User: The target is a Lacal_2735 family protein from Flavobacteriaceae: MFKFLRSESKKTPLAHLDELFKQTISKLPVNEQIAYCQRLIESSKYQLTQQCPKKDSSYLKGLILAADDEIQKLSSITTD

The starting nanobody, numbered sequentially along its chain, is: QVQLVESGGGLVQAGGSLRLSCAASRYSFSLVNTAWFRRAPGKEREFVAAIRGNGDSTYYADSVKGRFTISRDHAKNTVSLQMNSLRPEDTAVYYCAIIPPGFSLISPGTMLYWGQGTRVTVSA

Here is the predicted structure of the unmutated complex.
């Protein structure tokens, strides 16, 4: 039970939320993937400051968390 | 890097036409929404037109409705802006930009990538 509820089960991967990332960005050099994720976070935060429906707010917050997680994973690779 | 490249700008007399094109490297316009913005000298960027990657629904600023048409060529993977009945006030640098699905189409703050711009000058 507990092993199936690891922290990843609470974080949706960015590729499941963002088709552009899945099909295109994830195939680029790592530094470009990080730059994209940073832009996506900034854009999502900006959109949250606009008047948006509650369901869109949840989606945007999910994108921010997924993109931030992706940056963390990618950053550990580039330290080589 | 993801790049957007505009082309088709130039000098044209009032009443004339131009067709702008936006080409993308490394991705399909079907995966994003695409918008055209313009910036006249001394002014802020303003929304011109947008097209959704899903279903090709189109949106226009009131100032260009009936004169401008945005379209997508799926085979060439380009987004175009056909500009007819041009007026001197259409003079600007025109930029294409892409946005994630579900984001505001008319706000520059939501855009992920911008092109370098193409200049359109409409003489009286």
């Amino acid at each position: 039970m507990f092993k199936f509820l690891r922290s990843e089960s609470k974080k949706t991967p960015l590729a499941h939320l963002d088709e552009l990332f899945k099909q295109t960005i994830s195939k680029l050099p790592v530094n470009e993937q990080i730059a994209y994720c940073q832009r996506l976070i900034e854009s999502s935060k900006y959109q949250l400051t606009q008047q948006c429906p509650k369901k869109d707010s949840s989606y945007l917050k999910g994108l921010i968390l997924a993109a931030d997680d992706e940056i963390q994973k990618l950053s550990s690779i580039t330290t080589d | 890097q993801v790049q957007l490249v505009e082309s088709g700008g130039g000098l044209v007399q009032a009443g004339g036409s131009l067709r702008l094109s936006c080409a993308a490297s490394r991705y399909s316009f079907s995966l994003v929404n695409t918008a055209w913005f313009r910036r006249a000298p001394g002014k802020e960027r303003e929304f011109v037109a947008a097209i959704r990657g899903n279903g090709d629904s189109t949106y226009y600023a009131d100032s260009v409705k009936g004169r401008f048409t945005i379209s997508r060529d799926h085979a060439k993977n380009t987004v175009s802006l056909q500009m007819n009945s041009l007026r001197p006030e259409d003079t600007a640098v025109y930029y294409c930009a892409i946005i994630p699905p579900g984001f505001s189409l008319i706000s520059p703050g939501t855009m992920l990538y911008w092109g370098q711009g193409t200049r359109v000058t409409v003489s009286a």

All structures and outcomes here come from computation, with nothing measured in an assay.

Does the nanobody mutant I98W with F103Q favour or disfavour binding?

Advisor: It strongly disfavours predicted binding. In the starting CDR3 loop, F103 lies against the target's helical residues S43, S44, Q47, L60 and L63, while I98 only grazes target L20. The mutant has no reliable placement. A polar glutamine may suit the leucines poorly, or the tryptophan may be too bulky. The starting sequence remains the working design.

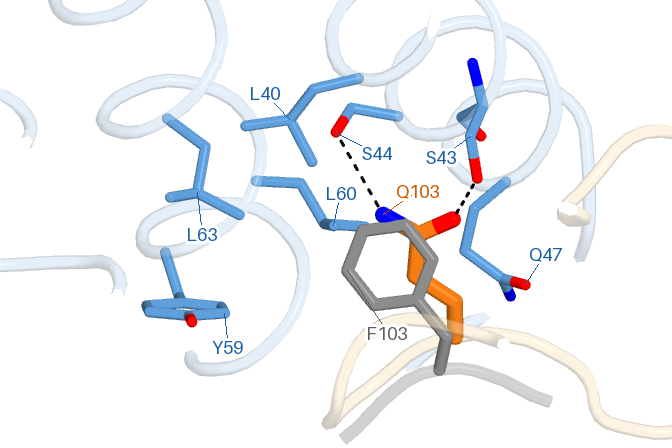
F103Q near target S43, Q47, L60 and L63, with the old side chain gray, the new one orange and target residues blue. Dashes in these pictures mark polar contacts in a single prediction; the discussion ignores those that don't recur across predictions.

User: Is L31I with G109Q worth synthesizing for tighter binding?

Advisor: Yes, likely, as predicted binding improves. In CDR1, I31 keeps the leucine's contacts with target L20 and Q23 and adds E19. In CDR3, G109 only brushes the target, whereas Q109 rests against its Y46 and makes a backbone hydrogen bond to R39. Binder R26 gains a backbone hydrogen bond to target T24, though binder S107 loses its bond to Y46. Either replacement could help by covering more surface, and both enter the working design.

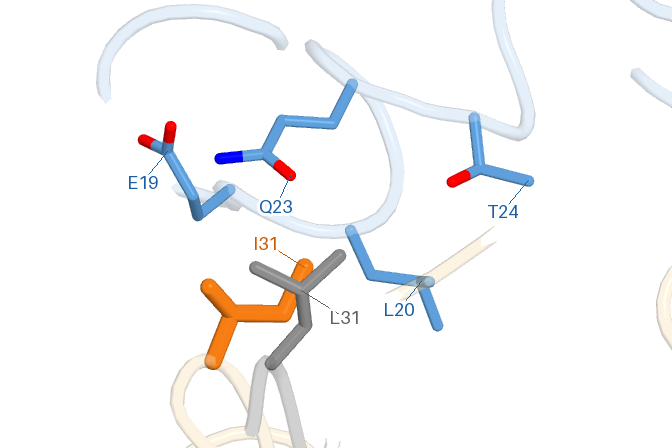
L31I beside target E19, L20, Q23 and T24.

User: Is I31T with Q109G a stronger binder than the working design?

Advisor: No, it is predicted to be far weaker, with no dependable bound arrangement. Threonine offers target L20 less hydrocarbon than isoleucine does, and glycine removes the side chain lying on target Y46. Since the starting design docks with G109, suspicion leans toward T31, though it is not tested alone.

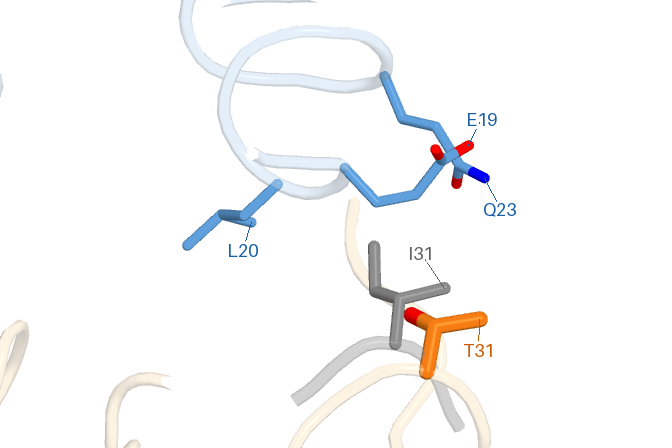
I31T laid onto the earlier design's pose, near target E19, L20 and Q23.

User: Does binding survive Q109V with L112R intact?

Advisor: No, modelled binding weakens sharply, and the complex cannot be placed with confidence. Binder L112 normally nestles against target Y36, R39 and L40. Arginine would bring a positive charge into that largely greasy patch, beside the positive R39. That is a plausible cause, although valine at 109 may also fit target Y46 poorly.

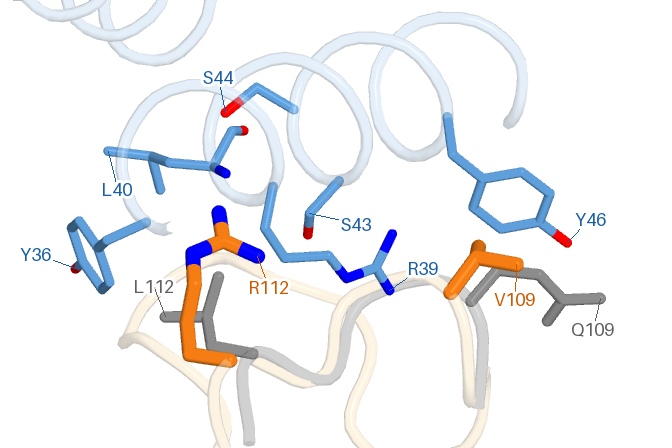
L112R and Q109V laid onto the earlier design's pose, near target Y36, R39, L40 and Y46.

User: Comment on whether R26Q, F103L, S107Y and L112F together favour binding.

Advisor: They disfavour it in the prediction. The new rings add contacts: Y107 meets target Y46 and Q50, and F112 extends to target S43. However, Q26 loses the backbone hydrogen bond to target T24, and L103 only skims the surface that phenylalanine covers. Those losses may outweigh the added packing.

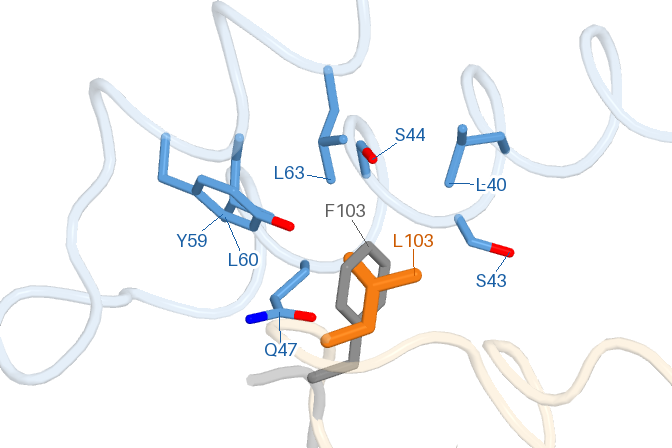
F103L among target S43, S44, L60 and L63.

User: Would S104T with L112I be worth making for tighter binding?

Advisor: Probably not, since computed binding looks unchanged. I112 touches the same target Y36, R39 and L40, as suits a similar hydrophobic side chain. T104 keeps the backbone hydrogen bond to target Q47 and adds contact with C52 and D56. Elsewhere, binder P101 gains packing while F103 loses some, perhaps an even trade. Neither replacement is kept.

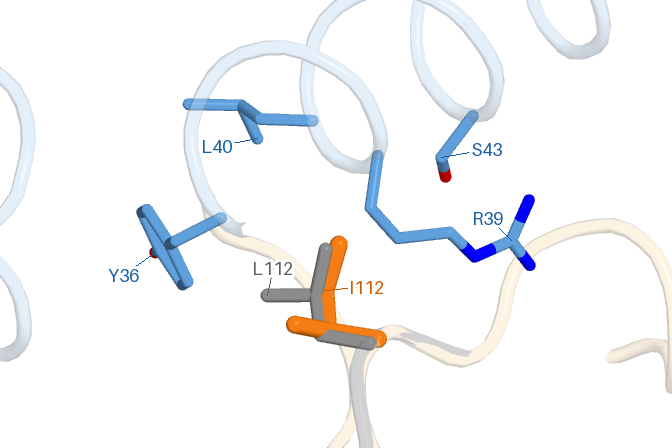
L112I against target Y36, R39, L40 and S43.

User: Do I31L, F103L, S104L and Q109G make a stronger binder?

Advisor: No, the prediction is a much weaker one. L31 holds only target Q23, and G109 gives up target R39 and Y46. L103 leaves target S43, S44, L60 and L63 for Q47 alone, although L104 reaches target C52 and D56. The mutant undoes the earlier gain and also removes the ring at 103, so the cost may be shared.

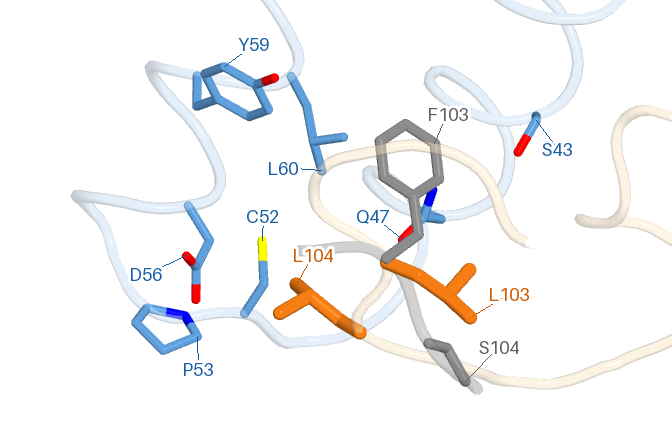
F103L and S104L near target Q47, C52, D56 and L60.

User: Does binding come through N54S with S107P intact?

Advisor: No, it is predicted to weaken. Position 54, in CDR2, makes no lasting target contact with either side chain. P107 sits more closely on target Y46 than serine does, but binder F103 loses target S43, S44 and L63. Proline restricts the backbone, so it may reshape CDR3 at the expense of F103.

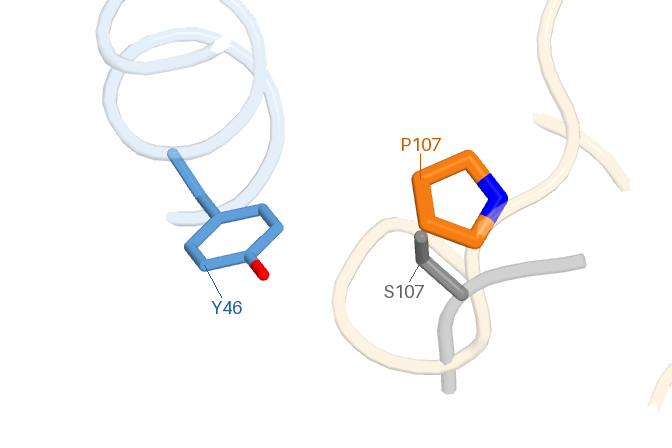
S107P beside target Y46.

User: Does S104P with Q109G favour or disfavour binding?

Advisor: It disfavours modelled binding. P104 touches target Q47 and D56 but loses the backbone hydrogen bond to Q47, consistent with proline having no amide hydrogen to donate. With G109, packing on target Y46 fades, and the backbone bonds from binder 109 and M111 to target R39 disappear. Either replacement could be responsible.

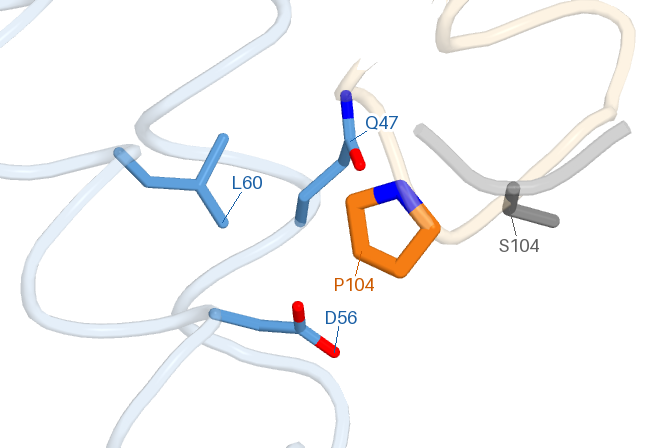
S104P near target Q47, D56 and L60.

User: If I want tighter binding, should I synthesize T110D with M111Y?

Advisor: No, it is expected to bind far worse, and no trustworthy pose emerges. Binder T110 normally lies on target Y46 and Q47 with a backbone hydrogen bond to S43, while binder M111 makes one to R39. Burying an aspartate or accommodating a tyrosine ring could disrupt this close approach to the helix.

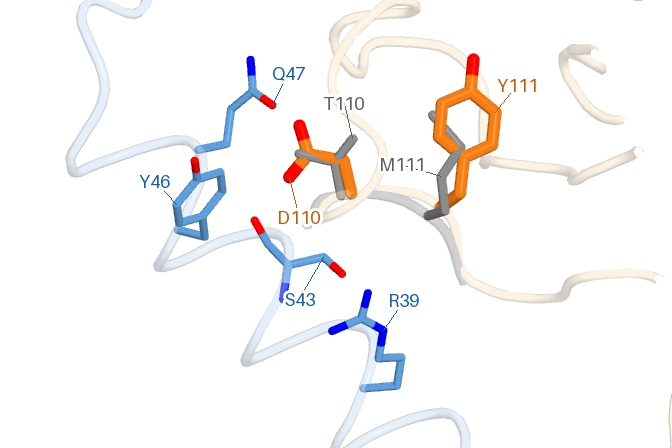
T110D and M111Y with target R39, S43, Y46 and Q47.

User: Is I99E with Q109G stronger than the working design?

Advisor: Yes, it is predicted to be stronger, though the contacts do not explain why. Neither I99 nor E99 steadily touches the target, and G109 gives up the bond to target R39 and the packing on Y46. Earlier mutants containing Q109G fare worse, so E99 may help indirectly, but it is not isolated. Both replacements join the working design.

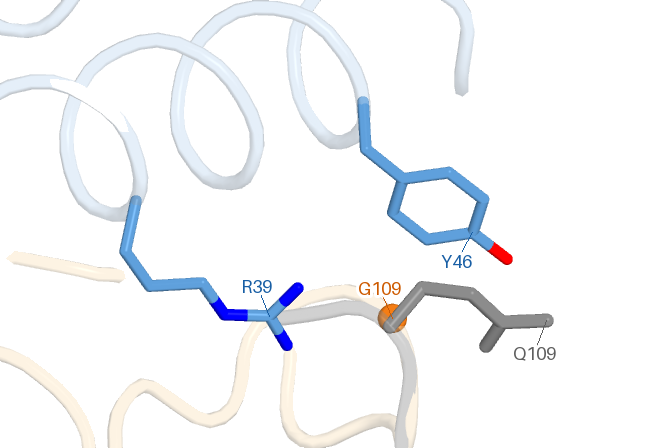
Q109G beside target R39 and Y46.

User: Does binding survive I31N, F103V, G109P and L112P?

Advisor: No, predicted binding falls steeply, leaving no credible docking. Three hydrophobic contacts change at once: binder I31 on target L20, binder F103 on target Y59, L60 and L63, and binder L112 on target Y36 and L40. Two new prolines may also distort CDR3, so no single cause stands out.

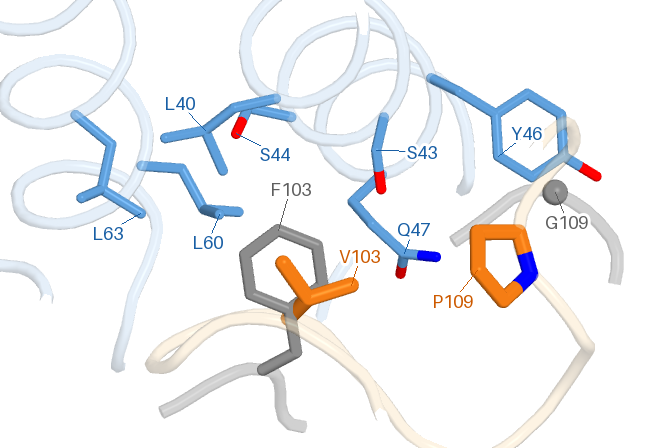
F103V and G109P with target S43, Y46, L60 and L63.

User: How do P100N, S107M, P108Y and M111W affect binding?

Advisor: They heavily disfavour it in the model, which finds no convincing pose. The original residues touch the target lightly at most: P100 at target L40 and Y59, S107 at Y46, M111 at S43, and P108 nowhere steadily. Removing two prolines while adding bulk may disturb the loop shape that positions their neighbours.

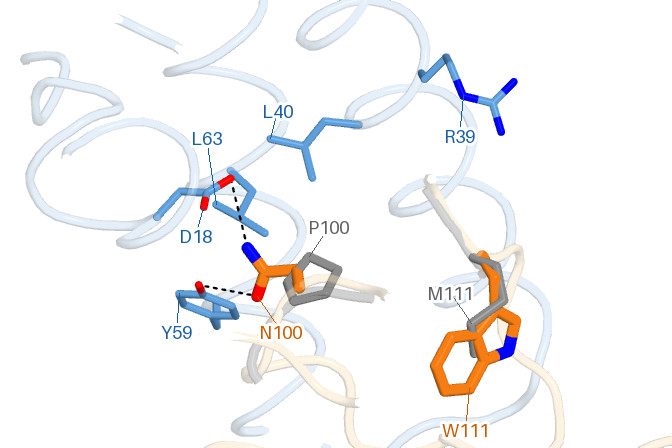
P100N and M111W with target R39, L40, Y59 and L63.

User: Is S104H with T110Y worth synthesizing?

Advisor: No, its predicted binding is far worse. Binder S104 hydrogen bonds to target Q47 and D56, whereas H104 merely grazes Q47. Y110 spreads beyond target Y46 onto E42 and S43, but binder L105 loses target Q50. Small side chains may be what lets this stretch sit close to the target.

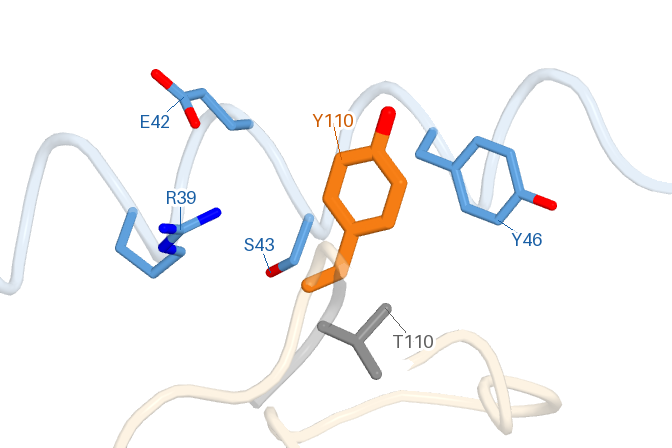
T110Y near target E42, S43 and Y46, with the old binder laid onto the new pose.

User: Do the nanobody replacements D56G, P101A, L105V and G109Q give a stronger binder?

Advisor: Yes, modelled binding is stronger. V105 keeps the leucine's packing on target Q47 and Q50, releases Y46, and gains a backbone hydrogen bond to Q47 as binder S104 loses its own bond there. Q109 covers target Y46, and binder Y113 gains contact with target I25 and a hydrogen bond to R39. Binder positions 56 and 101 have no steady contact before or after. The credit cannot be divided, and all four enter the working design.

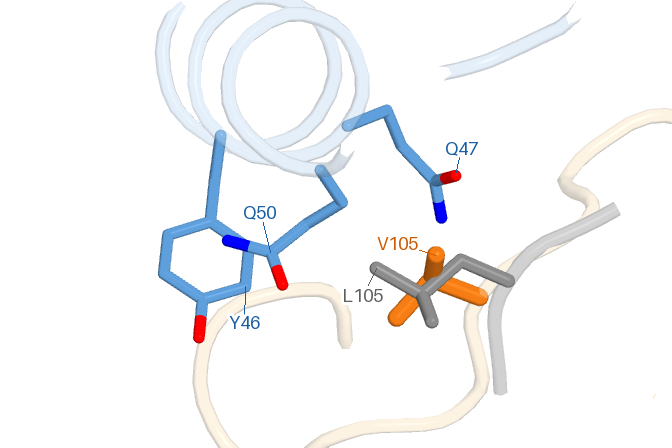
L105V beside target Y46, Q47 and Q50.

User: Does binding stay intact with L112E and Y113L?

Advisor: No, it weakens in the prediction. E112 still touches target Y36 and L40 and hydrogen bonds to S43, but loses R39 despite their opposite charges. L113 gives up all the tyrosine's contacts with target I25, Y36 and R39, suggesting that hydrophobicity alone cannot replace the ring's reach and hydroxyl.

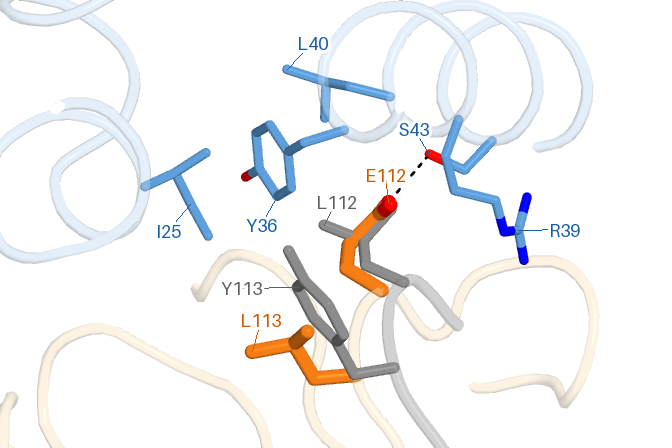
L112E and Y113L near target I25, Y36, R39 and S43.

User: Comment on whether G102I with M111L favours binding.

Advisor: It disfavours computed binding. Where glycine just brushes target Y59, I102 presses on D18, Y59 and L63. Neighbouring binder F103 loses target S44 and Y59 while gaining L40, so the two side chains may compete for space. L111 also loses the methionine's slight touch on target S43.

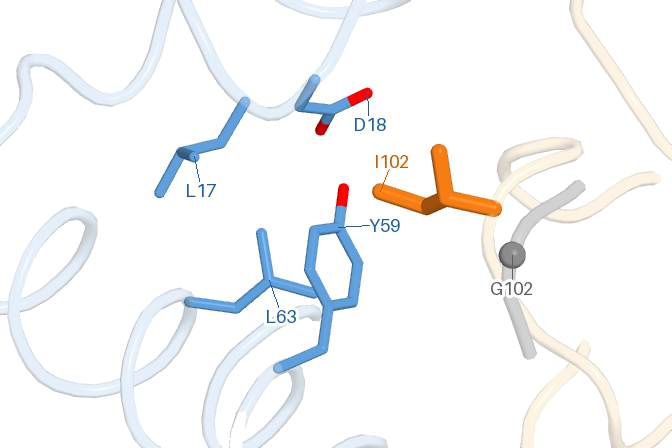
G102I near target D18, Y59 and L63.

User: Is the mutant with S28T, I31L, F103E and Y113T worth making?

Advisor: No, it is expected to bind far worse. E103 abandons the phenylalanine's site and only grazes target Q47 and K55, plausibly because a charge is costly to bury there. T113 loses target I25, Y36 and R39. The CDR1 changes look milder: L31 keeps target E19 and L20 and adds Q23, while T28 loses a faint contact with Q23.

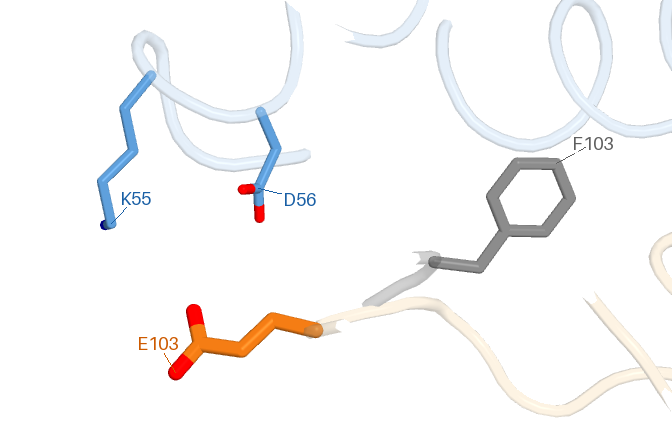
F103E near target K55 and D56, with the old binder laid onto the new pose.

User: Which design is best overall, and what does this target want?

Advisor: The best carries L31I, D56G, I99E, P101A, L105V and G109Q. Its interface is confidently modelled, and it is predicted to bind far better than the start.

Its sequence is: QVQLVESGGGLVQAGGSLRLSCAASRYSFSIVNTAWFRRAPGKEREFVAAIRGNGGSTYYADSVKGRFTISRDHAKNTVSLQMNSLRPEDTAVYYCAIEPAGFSVISPQTMLYWGQGTRVTVSA

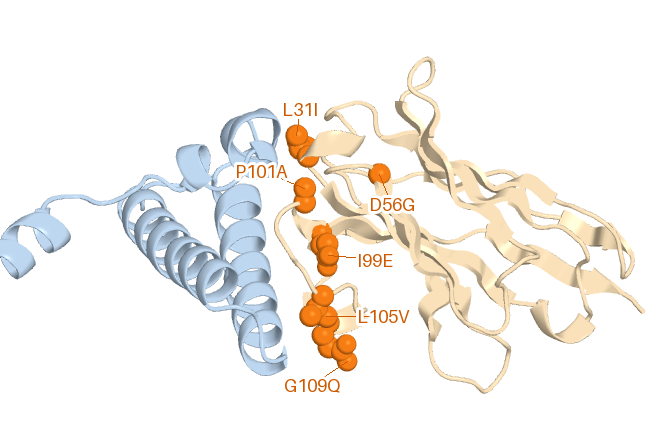
The final complex, with the target pale blue, the binder pale orange and side chains that differ from the start as orange spheres.

Every mutant combines replacements, so preferences at single positions are inferences. The predictions favour a CDR3 with phenylalanine at 103 against target S43, S44, Q47, Y59 and L60, leucine or isoleucine at 112 against target Y36, R39 and L40, and tyrosine at 113 reaching target I25 and R39. Between them, they favour serine or threonine at 104 near target D56, with V105 and T110 along the target's Y46, Q47 and Q50. Both glutamine and glycine at 109 appear in improved designs. In CDR1, they favour I31 on target E19 and L20, alongside binder Y27 on L20 and R26 on T24.

They disfavour mutants with smaller or charged residues at 103, charge at 112, polar residues at 31 or loss of the ring at 113. Bulk at 102 or 110 and new prolines in CDR3 also accompany weaker predicted binding, even when the new side chain gains contacts of its own.